Interviewer: The target is a FeoA domain protein from Methanocella.

Its sequence: MSGKLDRTVNVGKYKGGEAQVRTILGSQGLDAKTIVLKTHDQHNESWDIVLANGKKVQLLASKKNPSVTIKEV

The starting nanobody, numbered sequentially rather than by an antibody scheme: QVKLEESGGGLVQAGGSLRLSCAASERLDDDYFVAWFRQAPGAEREFVAVIDLDDDKTYYADSVKGRFTISRDNAKVTVYLQMNNLKREDTAVYFCAVEAEDEDSPDGWRGYYWGQGTQVTVSS

Folding the sequences together gives this model.
């Protein structure tokens, strides 16, 4: 099984918050067990995510960028 | 401040159906997300479904896909959860929640505003 989950996802407009993170992960077929906001400021958020299969990803997003980044940890 | 009231819970046999309602005290802004969560005794609250009120896109937890449907009324004052083919593991208190920007936060952070919950009990 490949462990390469790194990708960039165009979401058009990142509004922030957990609900949109769930929609982004869902669009990529990623089933999250836990979602935790790690850092945030006015425009940027980083999220730590544990998937149901035990793999961990970080989601990096900005309200000024139509694309979000998912990185395997 | 929007207030949410869930209804429609009850006792149902496995294989049955229920429709939950989440009534908002005022029309919900298009910028909002509305989600259903559930919590079984002794468990952490878990995500069930979400609708983006801007474009009506929906997403579901894998455990409920194909059985549950989230929707809203035309006036955007009520959000529903249609639950079909219910299973014993669906027994929980179901909460609706609105995620919206907290204007009191210096970072414009978004958070959930929760209803009181409605009990769903599925007997075998």
């Amino acid at each position: 099984m490949s462990g390469k989950l790194d990708r960039t996802v165009n979401v058009g407009k990142y509004k922030g918050g957990e609900a949109q993170v769930r929609t982004i992960l869902g669009s990529q077929g990623l089933d999250a067990k836990t979602i935790v906001l790690k850092t945030h400021d006015q425009h940027n958020e980083s999220w730590d995510i544990v998937l149901a299969n035990g793999k961990k990803v970080q989601l990096l997003a900005s309200k000024k960028n139509p694309s979000v980044t998912i990185k395997e940890v | 401040q929007v207030k949410l009231e869930e209804s429609g819970g009850g006792l149902v046999q496995a294989g049955g159906s229920l429709r939950l309602s989440c009534a908002a005290s005022e029309r919900l802004d298009d910028d909002y997300f509305v989600a259903w969560f559930r919590q079984a005794p002794g468990a952490e609250r878990e995500f069930v479904a979400v609708i983006d009120l801007d474009d009506d896109k929906t997403y579901y937890a894998d455990s409920v896909k194909g059985r549950f449907t989230i929707s809203r009324d035309n006036a955007k004052v009520t959000v529903y959860l249609q639950m079909n083919n219910l299973k014993r593991e669906d027994t929980a208190v179901y909460f609706c929640a609105v995620e919206a920007e907290d204007e009191d936060s210096p970072d414009g952070w978004r958070g959930y505003y929760w209803g009181q919950g409605t009990q769903v009990t599925v007997s075998s």

Designer: Every structure and every effect on binding here comes from computation, not experiment.

Interviewer: How should the G111T mutant, in the binder's CDR3, rank against the starting design?

Designer: Above it in predicted binding, so it becomes the working design. Neither glycine nor threonine makes steady contact with the target, and neighbouring binder residues lose some contacts, so the interface doesn't explain the gain. Threonine may restrain the loop.

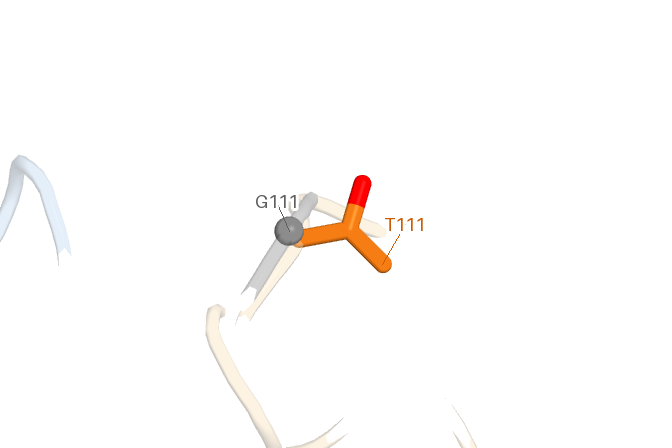
G111T, with the old residue gray and the new orange; target residues, blue in close-ups, are too distant to appear. Only one of the repeated predictions is pictured each time, with dashes for its possible hydrogen bonds; the text goes by what most predictions agree on, which may be fewer bonds.

Interviewer: What affinity change is expected from Y59R in CDR2?

Designer: A large predicted decrease. Tyr59 lies against the target's helix at Thr23, Gly26 and Ser27, whereas arginine loses Ser27 and forms no salt bridge. A flat ring probably suits this uncharged patch better than a flexible, charged chain.

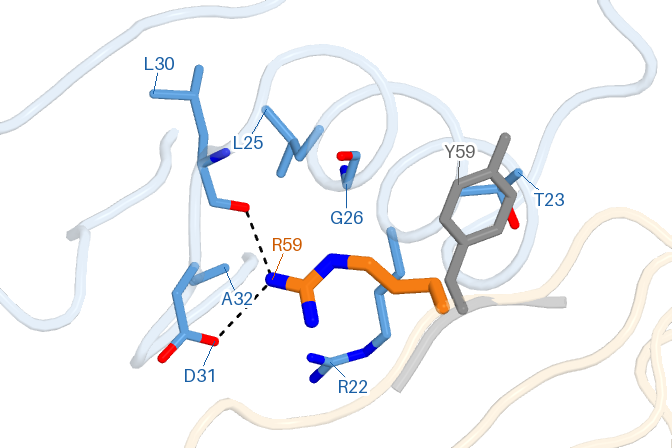
Y59R, with target residues including Arg22, Thr23 and Gly26.

Interviewer: Is binding worse or better with G108F in CDR3?

Designer: Neither; it is predicted to be about the same, and Gly108 stays. Both residues only graze the target's Lys63, so the added ring seems to find little to rest on.

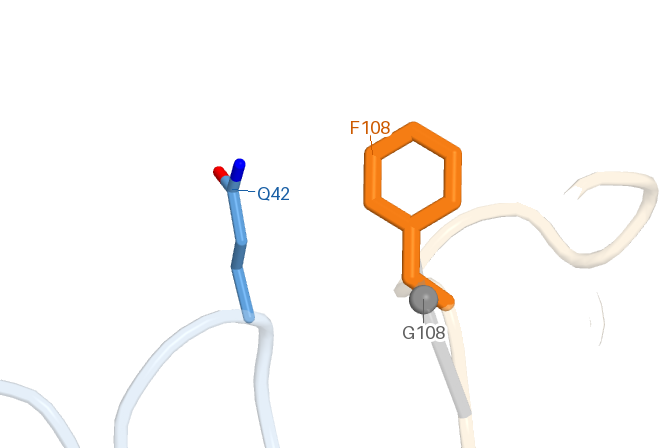
G108F, with target Gln42.

Interviewer: Should I expect F33E in CDR1 to boost binding?

Designer: No, expect a steep decline. Phe33 covers the target's Lys15, Ala19, Gln20 and Thr23. Glutamate forms a salt bridge with Lys15 but keeps only Ala19 on the helix. The new charge pair apparently cannot replace that nonpolar cover.

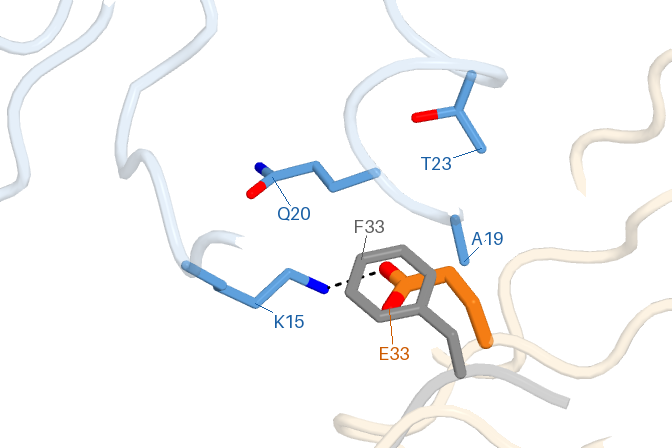
F33E, with target Lys15, Ala19, Gln20 and Thr23.

Interviewer: True or false: W109E with T111G, both in CDR3, would cost some binding.

Designer: True, a loss is predicted. Glutamate touches the target's His40, as tryptophan does, and position 111 still has no steady contact. Because T111G undoes the earlier gain, the loss can't be pinned on W109E.

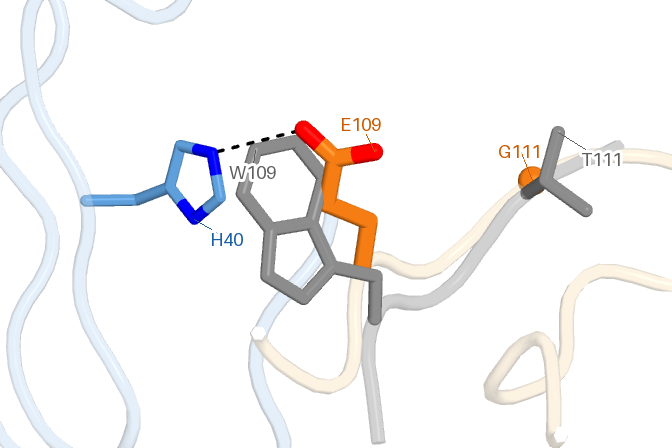
W109E and T111G, with target His40.

Interviewer: Where does the CDR3 mutant with E99P and Y112N rank against the working design?

Designer: Far below it in predicted binding. Glu99 hydrogen-bonds to the backbone of the target's Glu18 and Ala19, and Tyr112 rests against the same residues. Proline cannot make those bonds, but the mutant has no reliable modelled placement, and the two effects can't be separated.

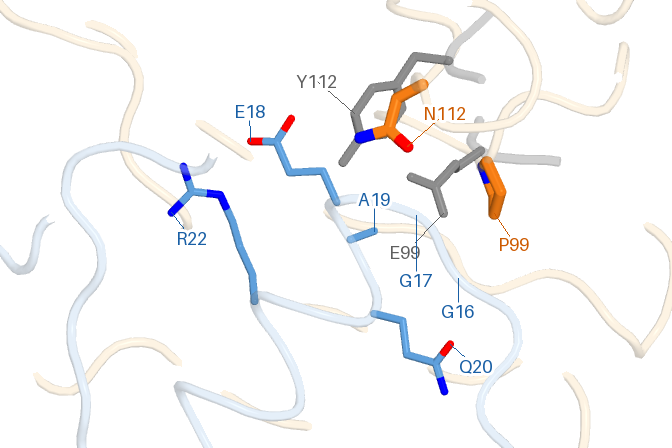
E99P and Y112N, with target Gly16 through Gln20 and Arg22.

Interviewer: What is the expected affinity change for Y112F alone?

Designer: A predicted increase, and it joins G111T in the working design. The ring still meets the target's Glu18 and Ala19, so the hydroxyl appears dispensable. Binder Glu99 gains a bond to the backbone of target Gln20, which may help. The gain comes even though binder Asp52 and Asp54 lose their salt bridges to target Lys15.

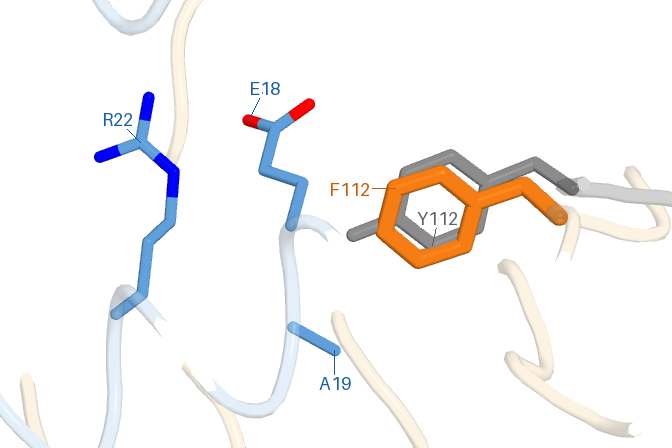
Y112F, with target Glu18, Ala19 and Arg22.

Interviewer: Does D31W in CDR1 make binding worse or better?

Designer: Much worse, as modelled. The binder's Asp31 forms a salt bridge with the target's Lys15, while tryptophan lies against target Lys13 and Lys15 without pairing either charge. Binder Asp52 and Asp54 regain their bridges, apparently without compensating.

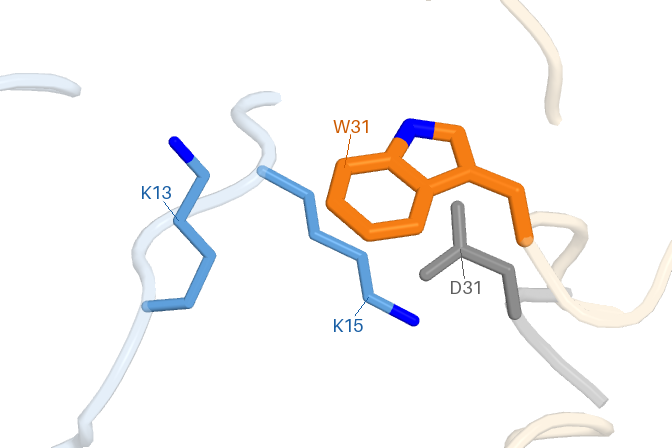
D31W, with target Lys13 and Lys15.

Interviewer: Is a boost likely from E99K?

Designer: No, expect a sharp drop. Glu99 bonds to the backbone of target Glu18, Ala19 and Gln20, the start of a helix, where exposed amide groups favor a negative charge. Lysine is probably a poor match, though its placement is too uncertain to read contacts from.

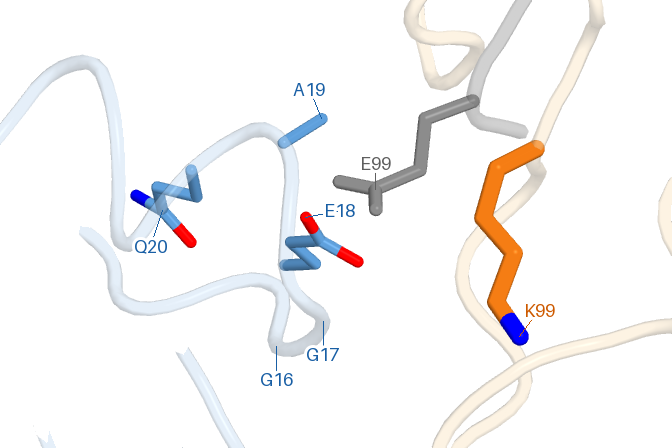
E99K, with target Gly16 through Gln20.

Interviewer: True or false: D31R with F33L would weaken binding.

Designer: True, by prediction. Arginine gives up the salt bridge and only brushes the target's Lys15, while leucine keeps target Ala19 and Gln20 but loses Thr23. Either replacement could be responsible.

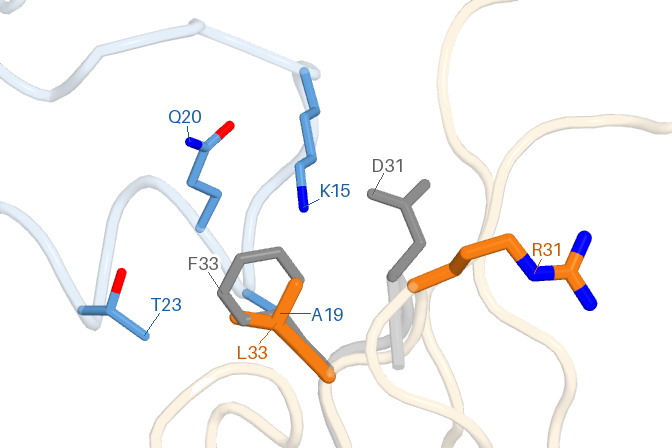
D31R and F33L, with target Lys15, Ala19, Gln20 and Thr23.

Interviewer: How does W109Y rank against the working design?

Designer: Below it in computed binding. Trp109 now nestles among the target's Tyr14, Gly16, His40, Gln42 through Glu45, and Lys63, hydrogen-bonding to His40 and the backbone of Asp41 and Gln42. Tyrosine reaches only target Leu37 and His40, suggesting that the smaller ring fills this site poorly.

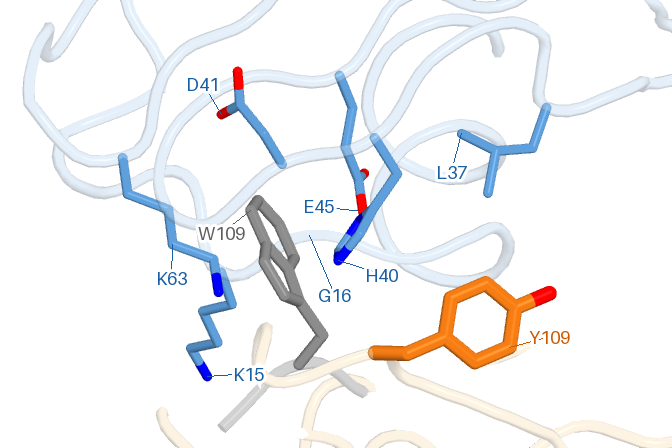
W109Y, with target residues including Leu37, His40 and Asp41.

Interviewer: What should D31Y do to affinity?

Designer: A large decrease is expected. The salt bridge from this position to target Lys15 disappears, and tyrosine finds no steady contact. As with D31W, binder Glu99 also loses its bond to target Gln20, so the cost may extend beyond the missing charge.

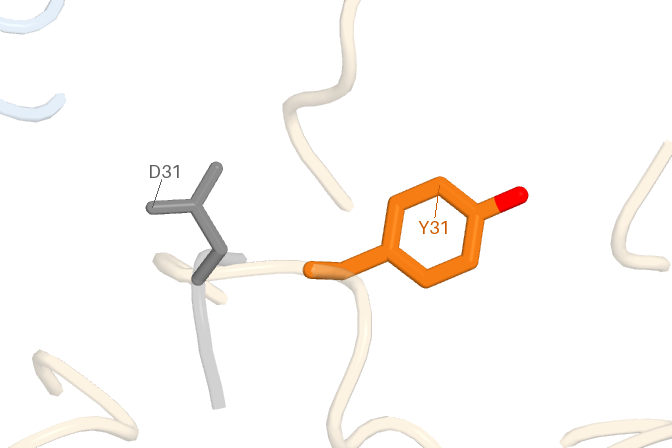
D31Y, with the old binder laid onto the new pose and no target residue near enough to draw.

Interviewer: Is binding worse or better with F33Q?

Designer: Far worse, in the prediction. Glutamine keeps target Ala19 and Gln20 but lets go of Thr23. Together with F33E, this suggests that a polar side chain suits this helix face poorly, charged or not.

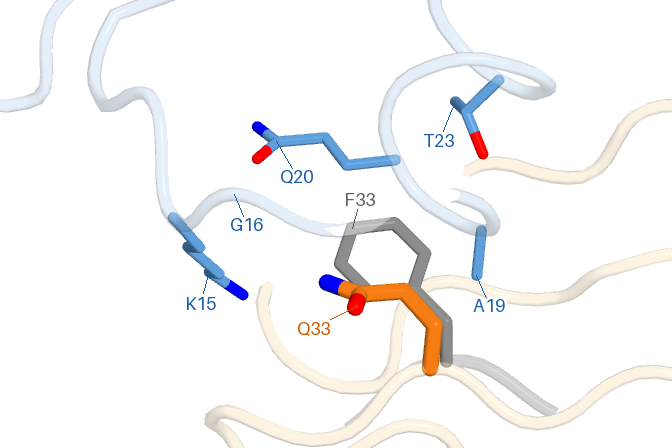
F33Q, with target residues including Ala19, Gln20 and Thr23.

Interviewer: Should I expect V50L in CDR2 to strengthen binding?

Designer: No, expect a decline. Valine touches the target's Thr23, whereas leucine meets Ala19 instead. Binder Tyr59 loses target Ser27, and binder Glu99 its bond to target Gln20, so the longer side chain may nudge the helix out of position.

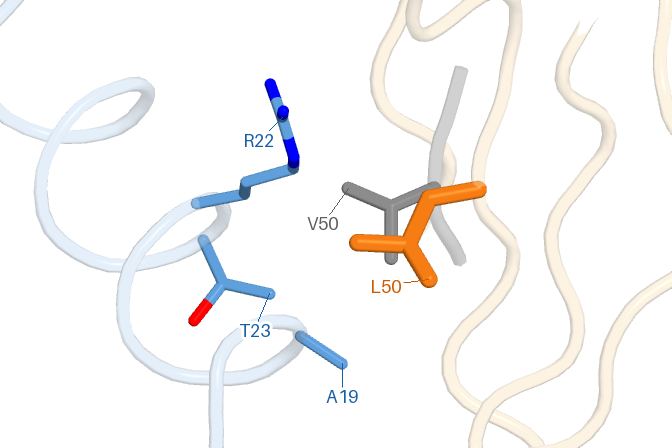
V50L, with target Ala19, Arg22 and Thr23.

Interviewer: True or false: E99S would cost the binder some binding.

Designer: True, modelled binding falls. Serine only skims the target's Gly16 and Ala19, and the hydrogen bonds to the helix backbone vanish. It is uncharged and probably too short to reach.

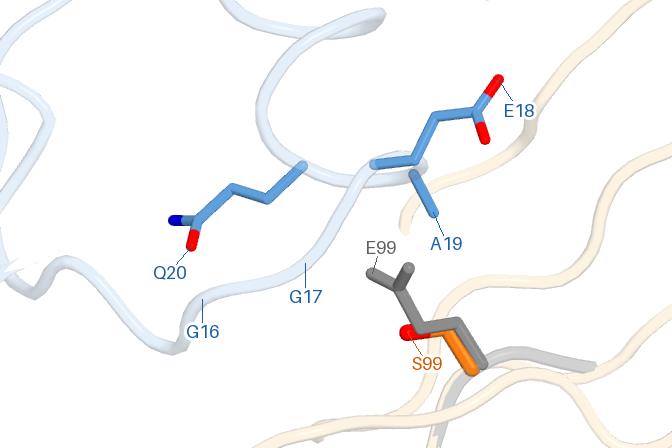
E99S, with target Gly16 through Gln20.

Interviewer: Where should E99D with R110Q, both in CDR3, rank?

Designer: Below the working design in predicted binding. Aspartate preserves the bonds to the helix backbone. Glutamine removes a positive charge beside target Lys15 and makes a backbone hydrogen bond with it, but loses target Gly16. Binder Gly108 and Trp109 also lose hydrogen bonds, to target Lys63 and Asp41 respectively. Those losses may matter, but neither replacement can be singled out.

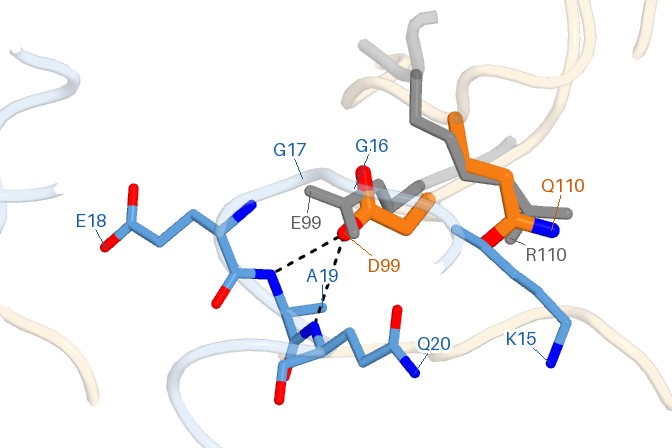
E99D and R110Q, with target Lys15 through Gln20.

Interviewer: What affinity change is expected from F33L with P106D in CDR3?

Designer: A predicted increase, and both enter the working design. This time leucine keeps all of phenylalanine's target partners, Ala19, Gln20 and Thr23. Position 106 has no steady target contact before or after. The contacts don't explain the gain, and the credit belongs to the pair.

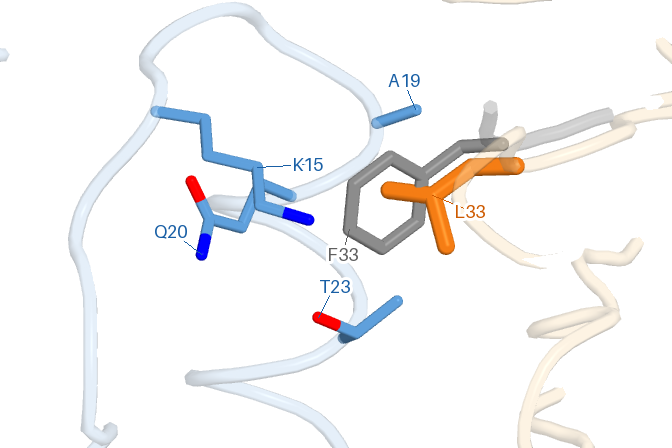
F33L, with target Lys15, Ala19, Gln20 and Thr23.

Interviewer: Does W109R leave binding worse or better?

Designer: Worse, as computed. Of tryptophan's broad spread of target contacts, arginine retains only His40, and the binder shifts on the target. A flexible, charged chain seems unable to anchor it as the large ring does.

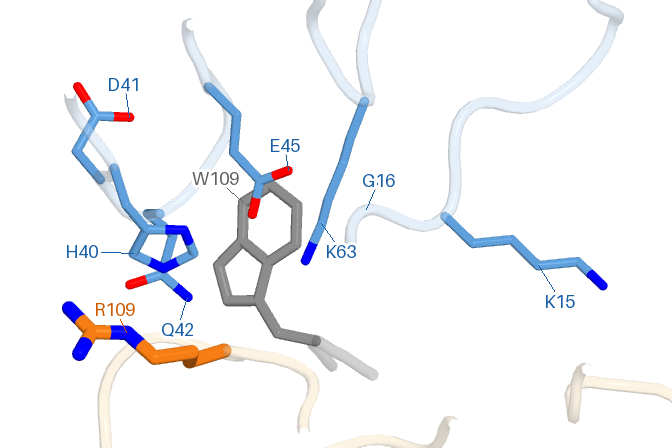
W109R, with target residues including His40, Asp41 and Glu45.

Interviewer: True or false: R110K would give up some binding.

Designer: True, and the predicted loss is large. Both side chains lie against the target's Lys15, with like charges close together, so the contacts offer no explanation.

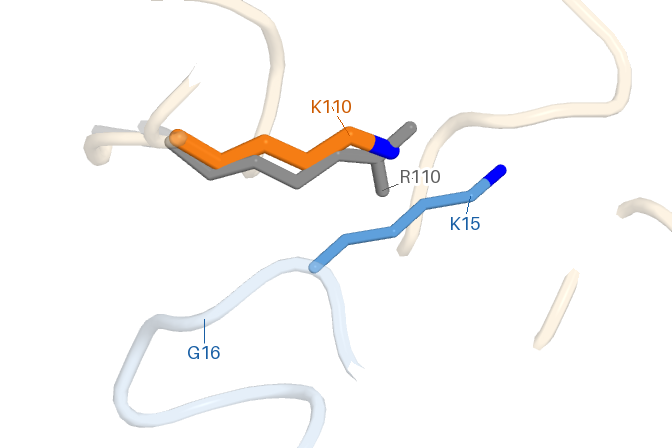
R110K, with target Lys15 and Gly16.

Interviewer: Which design is best overall?

Designer: The one carrying F33L, P106D, G111T and Y112F. Its predicted binding is far better than the starting design's, and its interface is modelled with confidence.

Its sequence: QVKLEESGGGLVQAGGSLRLSCAASERLDDDYLVAWFRQAPGAEREFVAVIDLDDDKTYYADSVKGRFTISRDNAKVTVYLQMNNLKREDTAVYFCAVEAEDEDSDDGWRTFYWGQGTQVTVSS

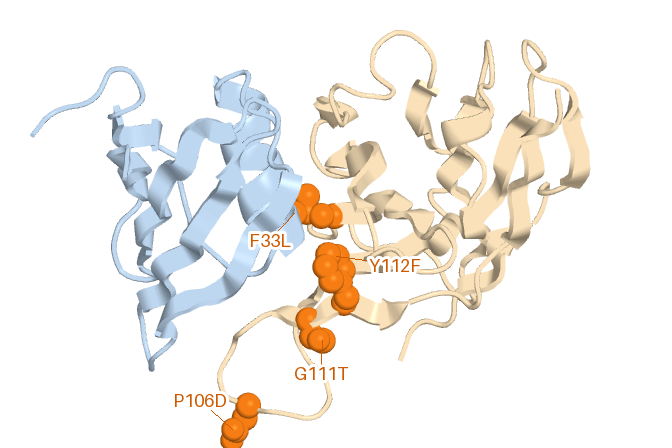
The whole final complex, with the target pale blue, the binder pale orange and side chains that differ from the start as orange spheres.

Interviewer: What does this target want from a binder?

Designer: The predictions favor an acidic side chain at binder position 99, capping the target helix at Glu18 through Gln20, with glutamate the best supported. Along that helix they favor a fitted, largely nonpolar binder surface: leucine or phenylalanine at 33, valine at 50, tyrosine at 59 and phenylalanine at 112. Beside it, they favor tryptophan at 109 in the site around target His40.

They also favor arginine at binder position 110 and threonine over glycine at 111, for reasons the contacts don't reveal, and aspartate at 31, although its salt bridge to target Lys15 is not seen in the final model. They argue against polar residues at 33, bulky aromatics at 31, leucine at 50, arginine at 59, smaller residues at 109 and removing the acid at 99.